# Shaping a minibinder against RimP

How can a small protein grip a surface where nonpolar side chains sit among charged ones? On the ribosome maturation factor RimP from an Acidobacteriota bacterium, the site combined prolines, aromatic rings and aliphatic groups with arginines and glutamates. A binder had to cover the greasy parts while accommodating their polar neighbors. All structures and binding outcomes described here were computed, and none was measured.

The target sequence, possibly a single domain of the protein: MTEAANGVAEVASRGAAGGEVPAAVLRRVCGLLDECAIPFQLTGDVAAAAYGAPRPIRRGELFIAAEHVPALLRRAEEHVVDYPWRRRDDAWDRVALSLSFDGVTIDVCIAEAARLREAATGAWREAAIDPAGSVTVKVRGVEAPVMPRRQLLDQKRRLDREVDRQDLRDLAREDP

The starting minibinder, 65 residues long: MSVEVKPTKFPNGSIGFKVFFKGDLIAKLPVDDPSDINEKARELERELESDDPWEVLKLIQKYRR

Predicted complex (target, then binder):
């Protein structure tokens, strides 16, 4: 294993051509986490797609418990493009590391660190994500553990970004 | 001790720290001033020491910013 003397590699590529996360990449990251015996759940675009959202999967993101971070970094060393650091925008405040597969970045967020800003109040609240509480759903032909549907919809109502409102409309039409 | 901090020279030429938790590399941190780098590494080891990897990761965030 080559000494990774640089702690931060400039990622030369941003996702696949066309901007969608390939099913093969989803399969690879799920397989890696399964091999490590790390409970996880996919959220965001992947979870929305799993429940029927027609928009493309532009970002791959998932959550694990902090206790699994050192082992993941060891087992996935060749894929690590960012070590855990805080990422904050108007909607999320969380700590994440990033893995790259064939130039496609997957963000791995620490569940204990995740806070979201509720749009109605401006208040920052714990996201309360339990990575072990996933539901396995086929998405793009991949059996993937994703955020439970009720939790995903509740999270989108709290975030209330334009994309969240779109997903809420699309997923309301998906009757059981 | 669960935390070890090792000074290192990154490929881009910058000097920094690798932070290990129970032998696993969990962070790479920049260093603005490399004078007394070994002493600074030992001080950082003491400041980061915890048996809980989440506590270490939280403390590390102060040094990325």
């Amino acid at each position: 294993m080559t000494e990774a003397a640089n702690g931060v590699a400039e990622v030369a590529s941003r996702g696949a051509a066309g901007g969608e996360v390939p099913a093969a990449v989803l399969r690879r990251v799920c397989g890696l986490l399964d091999e490590c015996a790390i409970p996880f759940q996919l959220t965001g675009d992947v979870a929305a797609a799993a429940y029927g959202a027609p928009r493309p999967i532009r970002r791959g993101e998932l959550f694990i418990a902090a206790e699994h971070v050192p082992a993941l970094l060891r087992r996935a060393e060749e894929h690590v493009v960012d070590y855990p650091w805080r990422r904050r925008d108007d909607a999320w405040d969380r700590v994440a590391l990033s893995l790259s597969f064939d130039g496609v970045t997957i963000d791995v967020c620490i569940a204990e660190a995740a806070r979201l800003r509720e749009a109605a109040t401006g208040a920052w609240r714990e996201a309360a994500i339990d990575p072990a509480g996933s539901v396995t759903v086929k998405v793009r032909g991949v059996e993937a553990p994703v955020m439970p549907r009720r939790q995903l919809l509740d999270q989108k109502r709290r975030l209330d970004r334009e994309v969240d409102r779109q997903d809420l409309r699309d997923l309301a039409r998906e009757d059981p | 001790m669960s935390v070890e901090v090792k000074p290192t020279k990154f490929p881009n030429g910058s000097i920094g720290f690798k932070v290990f938790f129970k032998g696993d590399l969990i962070a790479k941190l920049p260093v603005d001033d490399p004078s007394d780098i070994n002493e600074k590494a030992r001080e950082l080891e003491r400041e980061l020491e915890s048996d809980d990897p989440w506590e270490v990761l939280k403390l590390i965030q102060k040094y990325r910013r």

Each trial placed one or more replacements in the incumbent, the best design so far, and was compared with it. Replaced residues always belong to the binder, and the residues they touch belong to the target.

## The third strand and its surroundings

Trial 1 changed Asn12 to Asp, Asp24 to Ile, Lys28 to His and Leu57 to Glu. Asp24 had lain against the target's Pro70 and Arg74, forming a salt bridge with the latter. Lys28 had touched Tyr83, Leu57 had covered Val69 and Pro84, and Asn12 had no steady partner. Placed in the incumbent, the set was predicted to shift binding very unfavorably. No reliable complex emerged. Burying a glutamate against nonpolar residues may have been costly, but no replacement could be blamed alone.

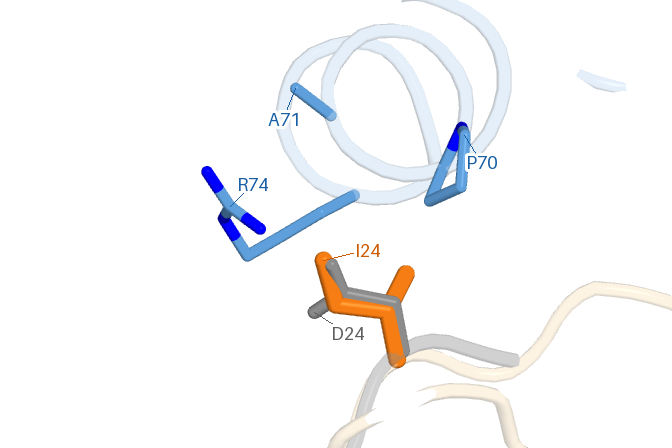
Asp24 to Ile, overlaid on the earlier pose near Pro70 and Arg74, with the old side chain gray, the new one orange and target residues blue. The close-ups each come from a single predicted structure, whose polar contacts are dashed; the text goes by what most predictions agree on, which may be fewer bonds.

Trial 2 changed Pro11 to Lys, Leu25 to Phe, Ile26 to Val and Pro53 to Met. Pro11 had no regular contact, while Leu25 had rested on the target's Tyr83, Ile26 on Pro70 and Leu73, and Pro53 on Glu67 and Pro70. The predicted change in binding was a large decrease. The binder found no dependable position, perhaps because several packed side chains changed shape at once.

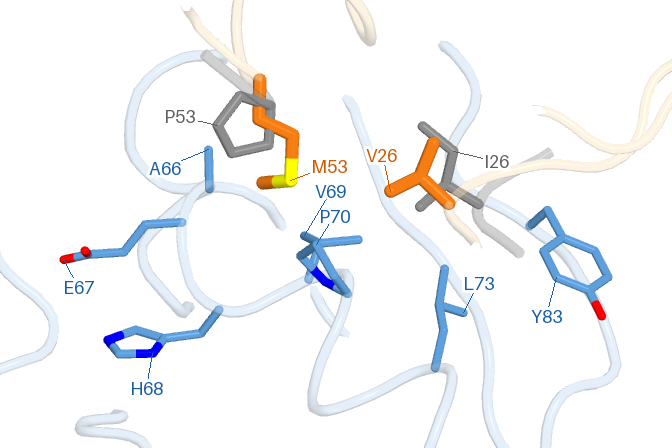
Pro53 to Met and Ile26 to Val, with target residues including Glu67, Pro70 and Leu73.

Trial 3 changed Lys9 to Val, at a first-strand position with no lasting target contact. In sum, it was a predicted setback. Valine made no steady contact either, so the contacts did not explain the result.

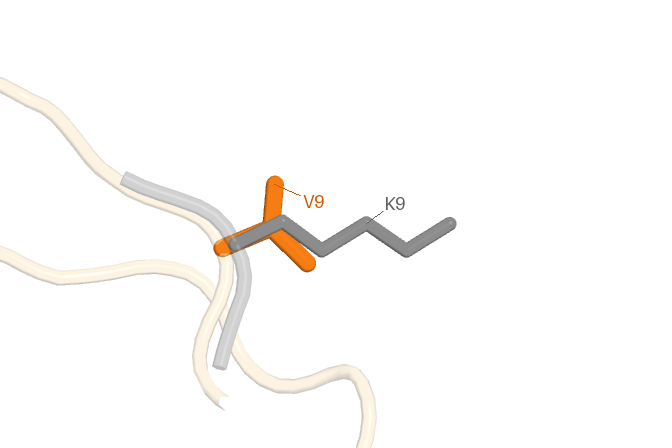
Lys9 to Val, with no target residue near enough to draw.

## The second helix and nearby positions

Trial 4 changed Lys9 to Tyr, Phe21 to Gln, Leu57 to Lys and Arg64 to Gln. Lys9 had stood clear of the target, whereas Phe21 had touched Pro70, Leu57 had met Val69 and Pro84, and Arg64 had lain on Trp85. The combination moved predicted binding sharply downward and left the pose uncertain. Trading hydrophobic side chains at 21 and 57 for polar ones was a plausible, unisolated cause.

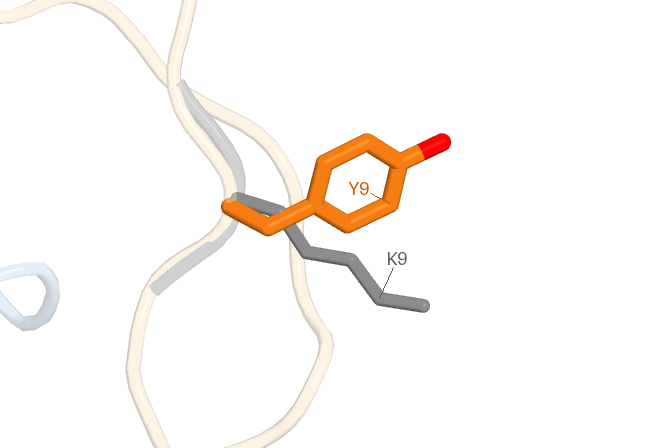
Lys9 to Tyr, overlaid on the earlier pose, with no target residue in range.

Trial 5 changed Gln61 to Trp. This helix glutamine had hydrogen bonded to the backbone of the target's Pro84 and Arg86 and packed against Trp85 and Val95. Computed binding showed a large decrease. Tryptophan touched Arg86, Val95 and Ala113, but the hydrogen bonds and the Trp85 contact disappeared. A slim amide can both donate and accept hydrogen bonds, and the bulky ring probably could not satisfy the backbone in its place.

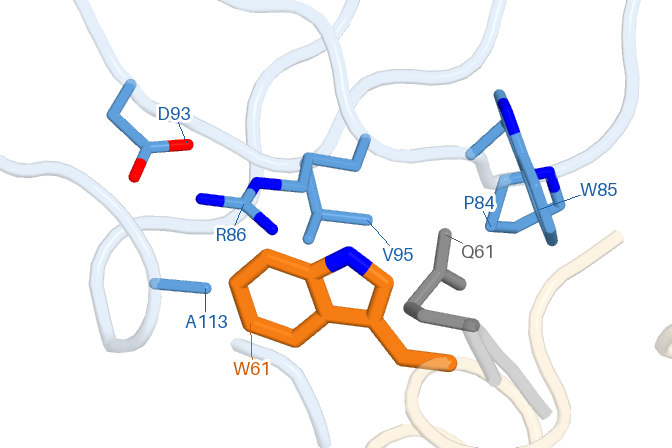
Gln61 to Trp, with the target's Pro84, Trp85, Arg86, Val95 and Ala113.

## The strand facing the target's Pro70 and Tyr83

Trial 6 changed Ala27 to Glu, where the alanine had only grazed the target's Tyr83. The prediction amounted to a major setback. No credible complex formed, suggesting that this lightly touching position lacked room for a long, charged side chain.

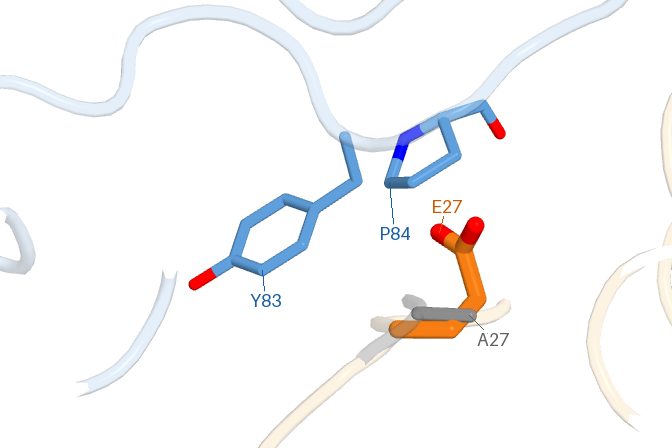
Ala27 to Glu, beside the target's Tyr83 and Pro84.

Trial 7 changed Ile26 to Ala. The isoleucine had covered the target's Pro70 and Leu73. In the incumbent, this replacement was expected to weaken binding greatly. The model gave no trustworthy pose, probably because a methyl group could not fill the space against that hydrophobic helix face.

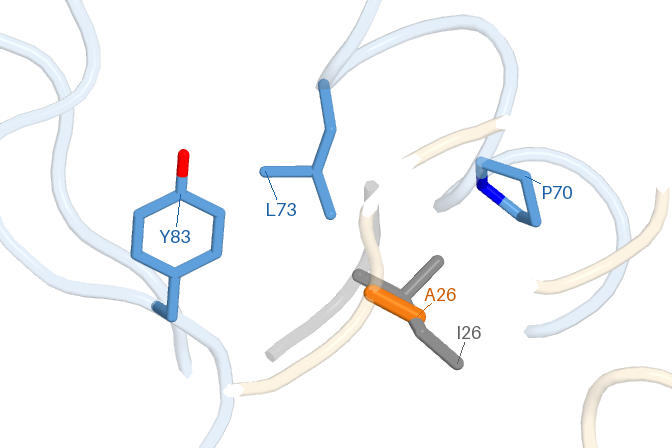
Ile26 to Ala, with the target's Pro70, Leu73 and Tyr83.

Trial 8 changed Asp24 to Glu, Lys28 to Glu, Ser35 to Lys and Ile37 to Leu. Asp24 had engaged the target's Pro70 and Arg74, and Lys28 its Tyr83; the other two had no consistent partners. The modelled change in binding was a steep decrease, with no secure placement. Lengthening the acid or reversing the charge at 28 might have contributed, but the effects were inseparable.

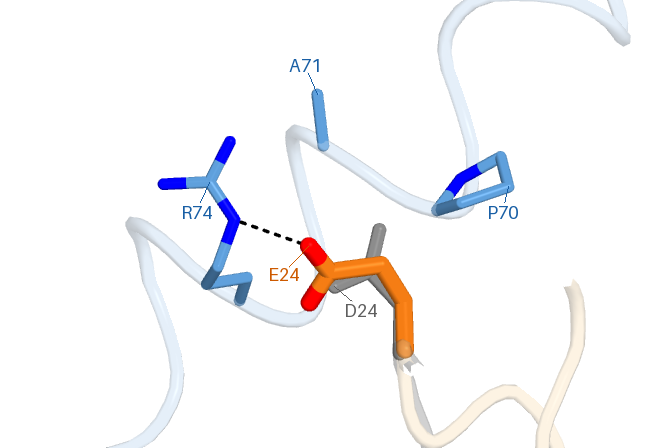
Asp24 to Glu, near the target's Pro70, Ala71 and Arg74.

Trial 9 changed Ala27 to Lys, again at the residue brushing the target's Tyr83. The result was a severe predicted setback, and the pose was unresolved. Since both charges fared badly here, crowding or charge burial seemed likelier than a preference for either sign.

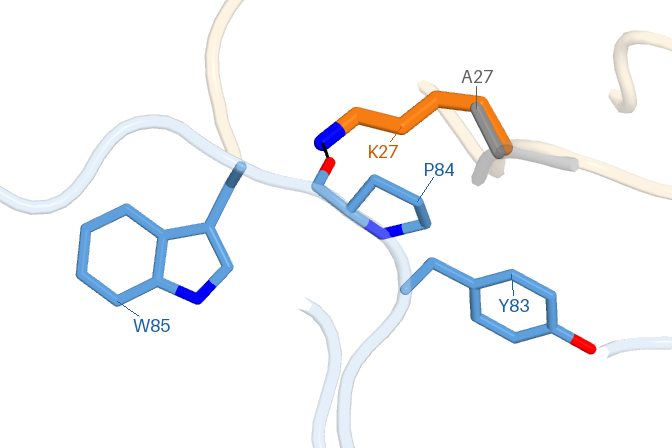
Ala27 to Lys, with the target's Tyr83, Pro84 and Trp85.

## Around the target's Arg74 and the binder's helix end

Trial 10 changed Asp24 to Pro, replacing the residue that touched the target's Pro70 and paired with Arg74. This shifted predicted binding favorably, and the variant became the incumbent. Proline still packed against both residues, without a salt bridge. Its compact ring may have fitted well or steadied the local backbone.

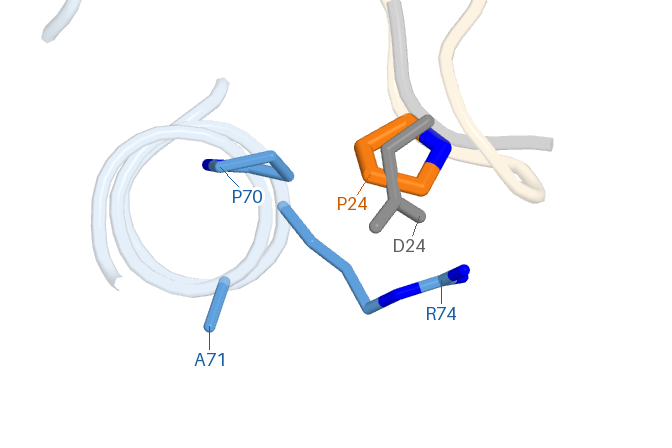
Asp24 to Pro, with the target's Pro70, Ala71 and Arg74.

Trial 11 changed Pro24 to Gln, removing the ring that lay against the target's Pro70 and Arg74. Predicted binding underwent a large decrease. Glutamine kept those contacts and also reached Leu73, so touching more did not help. It was longer and more flexible, and perhaps lacked the compensation of either proline's rigidity or aspartate's charge.

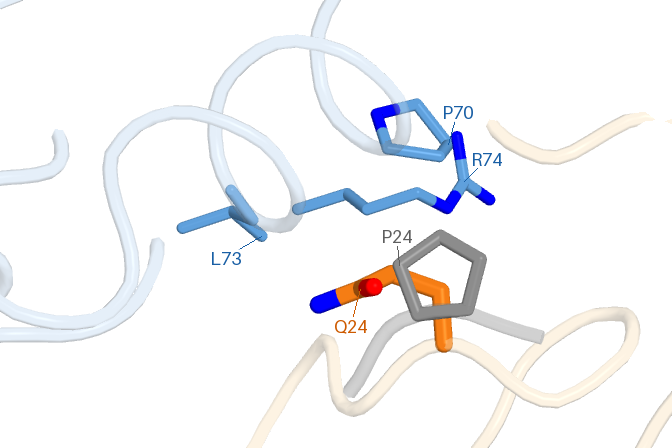
Pro24 to Gln, with the target's Pro70, Leu73 and Arg74.

Trial 12 changed Lys62 to Asn, at a second-helix position with no steady partner. Overall it was a predicted improvement and was carried forward. Asn62 likewise made no regular contact. Elsewhere, the binder's Pro11 gained the target's Glu3, and the binder's Arg64 lost Trp85. These indirect shifts offered no clear explanation.

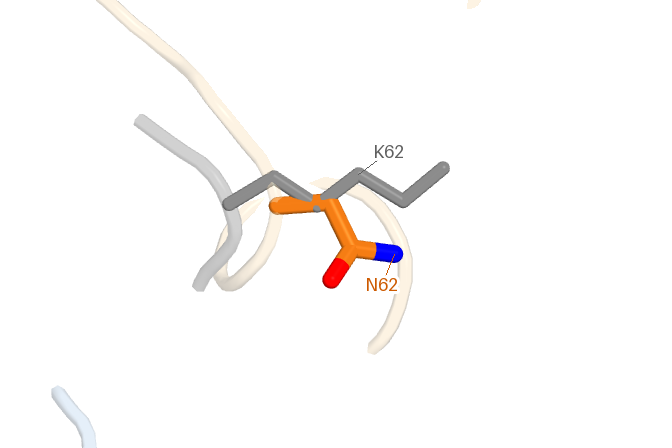
Lys62 to Asn, with the old binder overlaid on the new pose and no target residue in range.

Trial 13 changed Pro24 to Asp, where proline had been resting on the target's Pro70 and Arg74. Now alongside Asn62, this left predicted binding about where it was, and the incumbent kept proline. Aspartate retained the packing and restored the salt bridge. The two short residues appeared roughly interchangeable in this background.

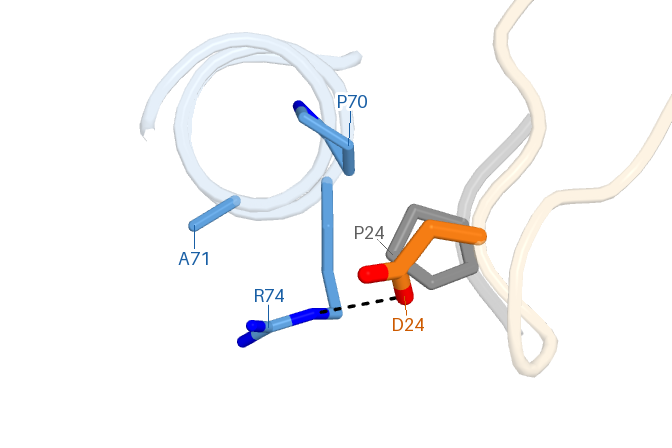
Pro24 to Asp, near the target's Pro70, Ala71 and Arg74.

## The helix against the target's Ala66, Glu112 and Trp85

Trial 14 changed Pro24 to Asp, Ala27 to Gly, Pro53 to Val and Trp54 to Leu. Pro24 had touched the target's Pro70 and Arg74, and Ala27 had skimmed Asn6 and Tyr83. Pro53 had met Glu67 and Pro70, while Trp54 had spanned Ala66, Ile110, Glu112 and Ala113. The computed change in binding was an increase, and all four entered the incumbent.

Asp24 touched Pro70 and bridged to Arg74, Gly27 grazed Tyr83, Val53 packed on Ala66 and Pro70, and Leu54 met Ala66 and Glu112. The binder's Gln61 gained packing on Arg86, while its Phe21 left Pro70. Smaller residues at 27 and 54 may have eased the fit. Aspartate alone had been neutral, but none of the others could be singled out.

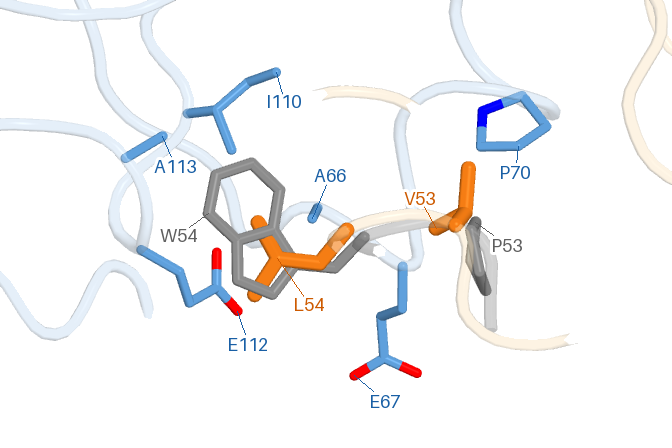
Trp54 to Leu and Pro53 to Val, with target residues including Ala66, Pro70 and Glu112.

Trial 15 changed Lys58 to Arg. The lysine had made only glancing contact with the target's Glu112 and Ala113. The prediction was essentially neutral, so lysine stayed. Arginine hydrogen bonded to the Glu112 backbone, but a bond at the rim may have gained little over bonding to water.

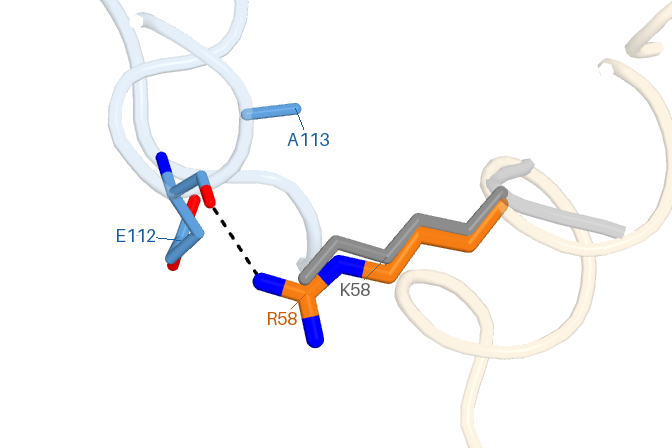
Lys58 to Arg, beside the target's Glu112 and Ala113.

Trial 16 changed Asp24 to Glu, Leu29 to Tyr, Leu54 to Phe and Leu57 to Lys. Asp24 had engaged the target's Pro70 and Arg74, Leu29 its Trp85, Leu54 its Ala66 and Glu112, and Leu57 its Val69 and Pro84. Together they shifted expected binding very unfavorably, yielding no convincing complex. Charge at 57 was again a suspect, though the added bulk elsewhere could also have mattered.

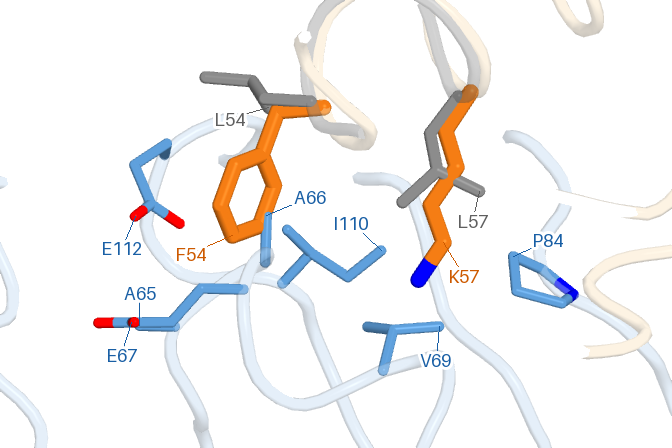
Leu57 to Lys and Leu54 to Phe, overlaid on the earlier pose near the target's Ala66, Val69, Pro84 and Glu112.

Trial 17 changed Lys28 to Met, Pro30 to Ala, Gln61 to Phe and Arg65 to Ile. Lys28 had rested on the target's Tyr83, Pro30 had brushed Ala5 and Asn6, and Arg65 had grazed Val8. Gln61 had packed against Trp85, Arg86 and Val95 while bonding to the Arg86 backbone. Predicted binding showed a large decrease.

The pose shifted, and the binder's Ile60 lost Trp85. Met28 kept Tyr83, Ala30 grazed Thr2, and Ile65 had no steady partner. Phe61 touched Pro84, Trp85, Arg86 and Val95 but could not hydrogen bond, echoing the tryptophan result without proving the cause.

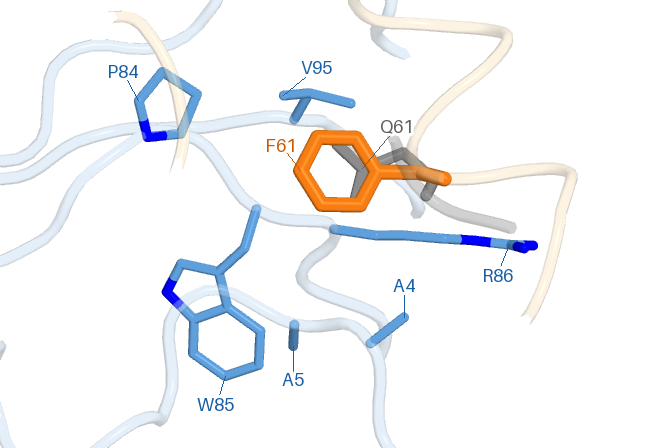
Gln61 to Phe, with the target's Pro84, Trp85, Arg86 and Val95.

## What the site asks of a binder

The best design came from trial 14 and was predicted to bind far better than the start, with a confidently modelled interface. It carried Ala27 to Gly, Pro53 to Val, Trp54 to Leu and Lys62 to Asn, with position 24 back at aspartate.

Its sequence: MSVEVKPTKFPNGSIGFKVFFKGDLIGKLPVDDPSDINEKARELERELESDDVLEVLKLIQNYRR

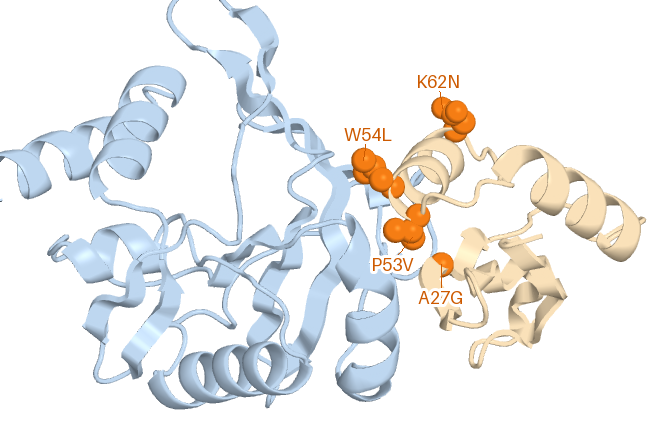
The final complex, with the target pale blue, the binder pale orange and side chains that differ from the start as orange spheres.

The predictions favored aliphatic coverage of the target's nonpolar patches: binder Ile26 on Pro70 and Leu73, Leu57 on Val69 and Pro84, and Val53 and Leu54 around Ala66. Binder Leu25 and Lys28 covered Tyr83, while Leu29 and Ile60 covered Trp85. Among these, only Ile26 was tested alone.

They also favored glutamine at binder position 61 to bond with the target's backbone, a short aspartate or proline at 24 beside Arg74, and alanine or glycine at 27. Away from the contacts, Lys9 and Asn62 were preferred for unclear reasons. The models argued against alanine at 26, long charged residues at 27, glutamine at 24 and tryptophan at 61. Phenylalanine at 61 and charge at 57 also looked unfavorable, though each appeared only with other replacements.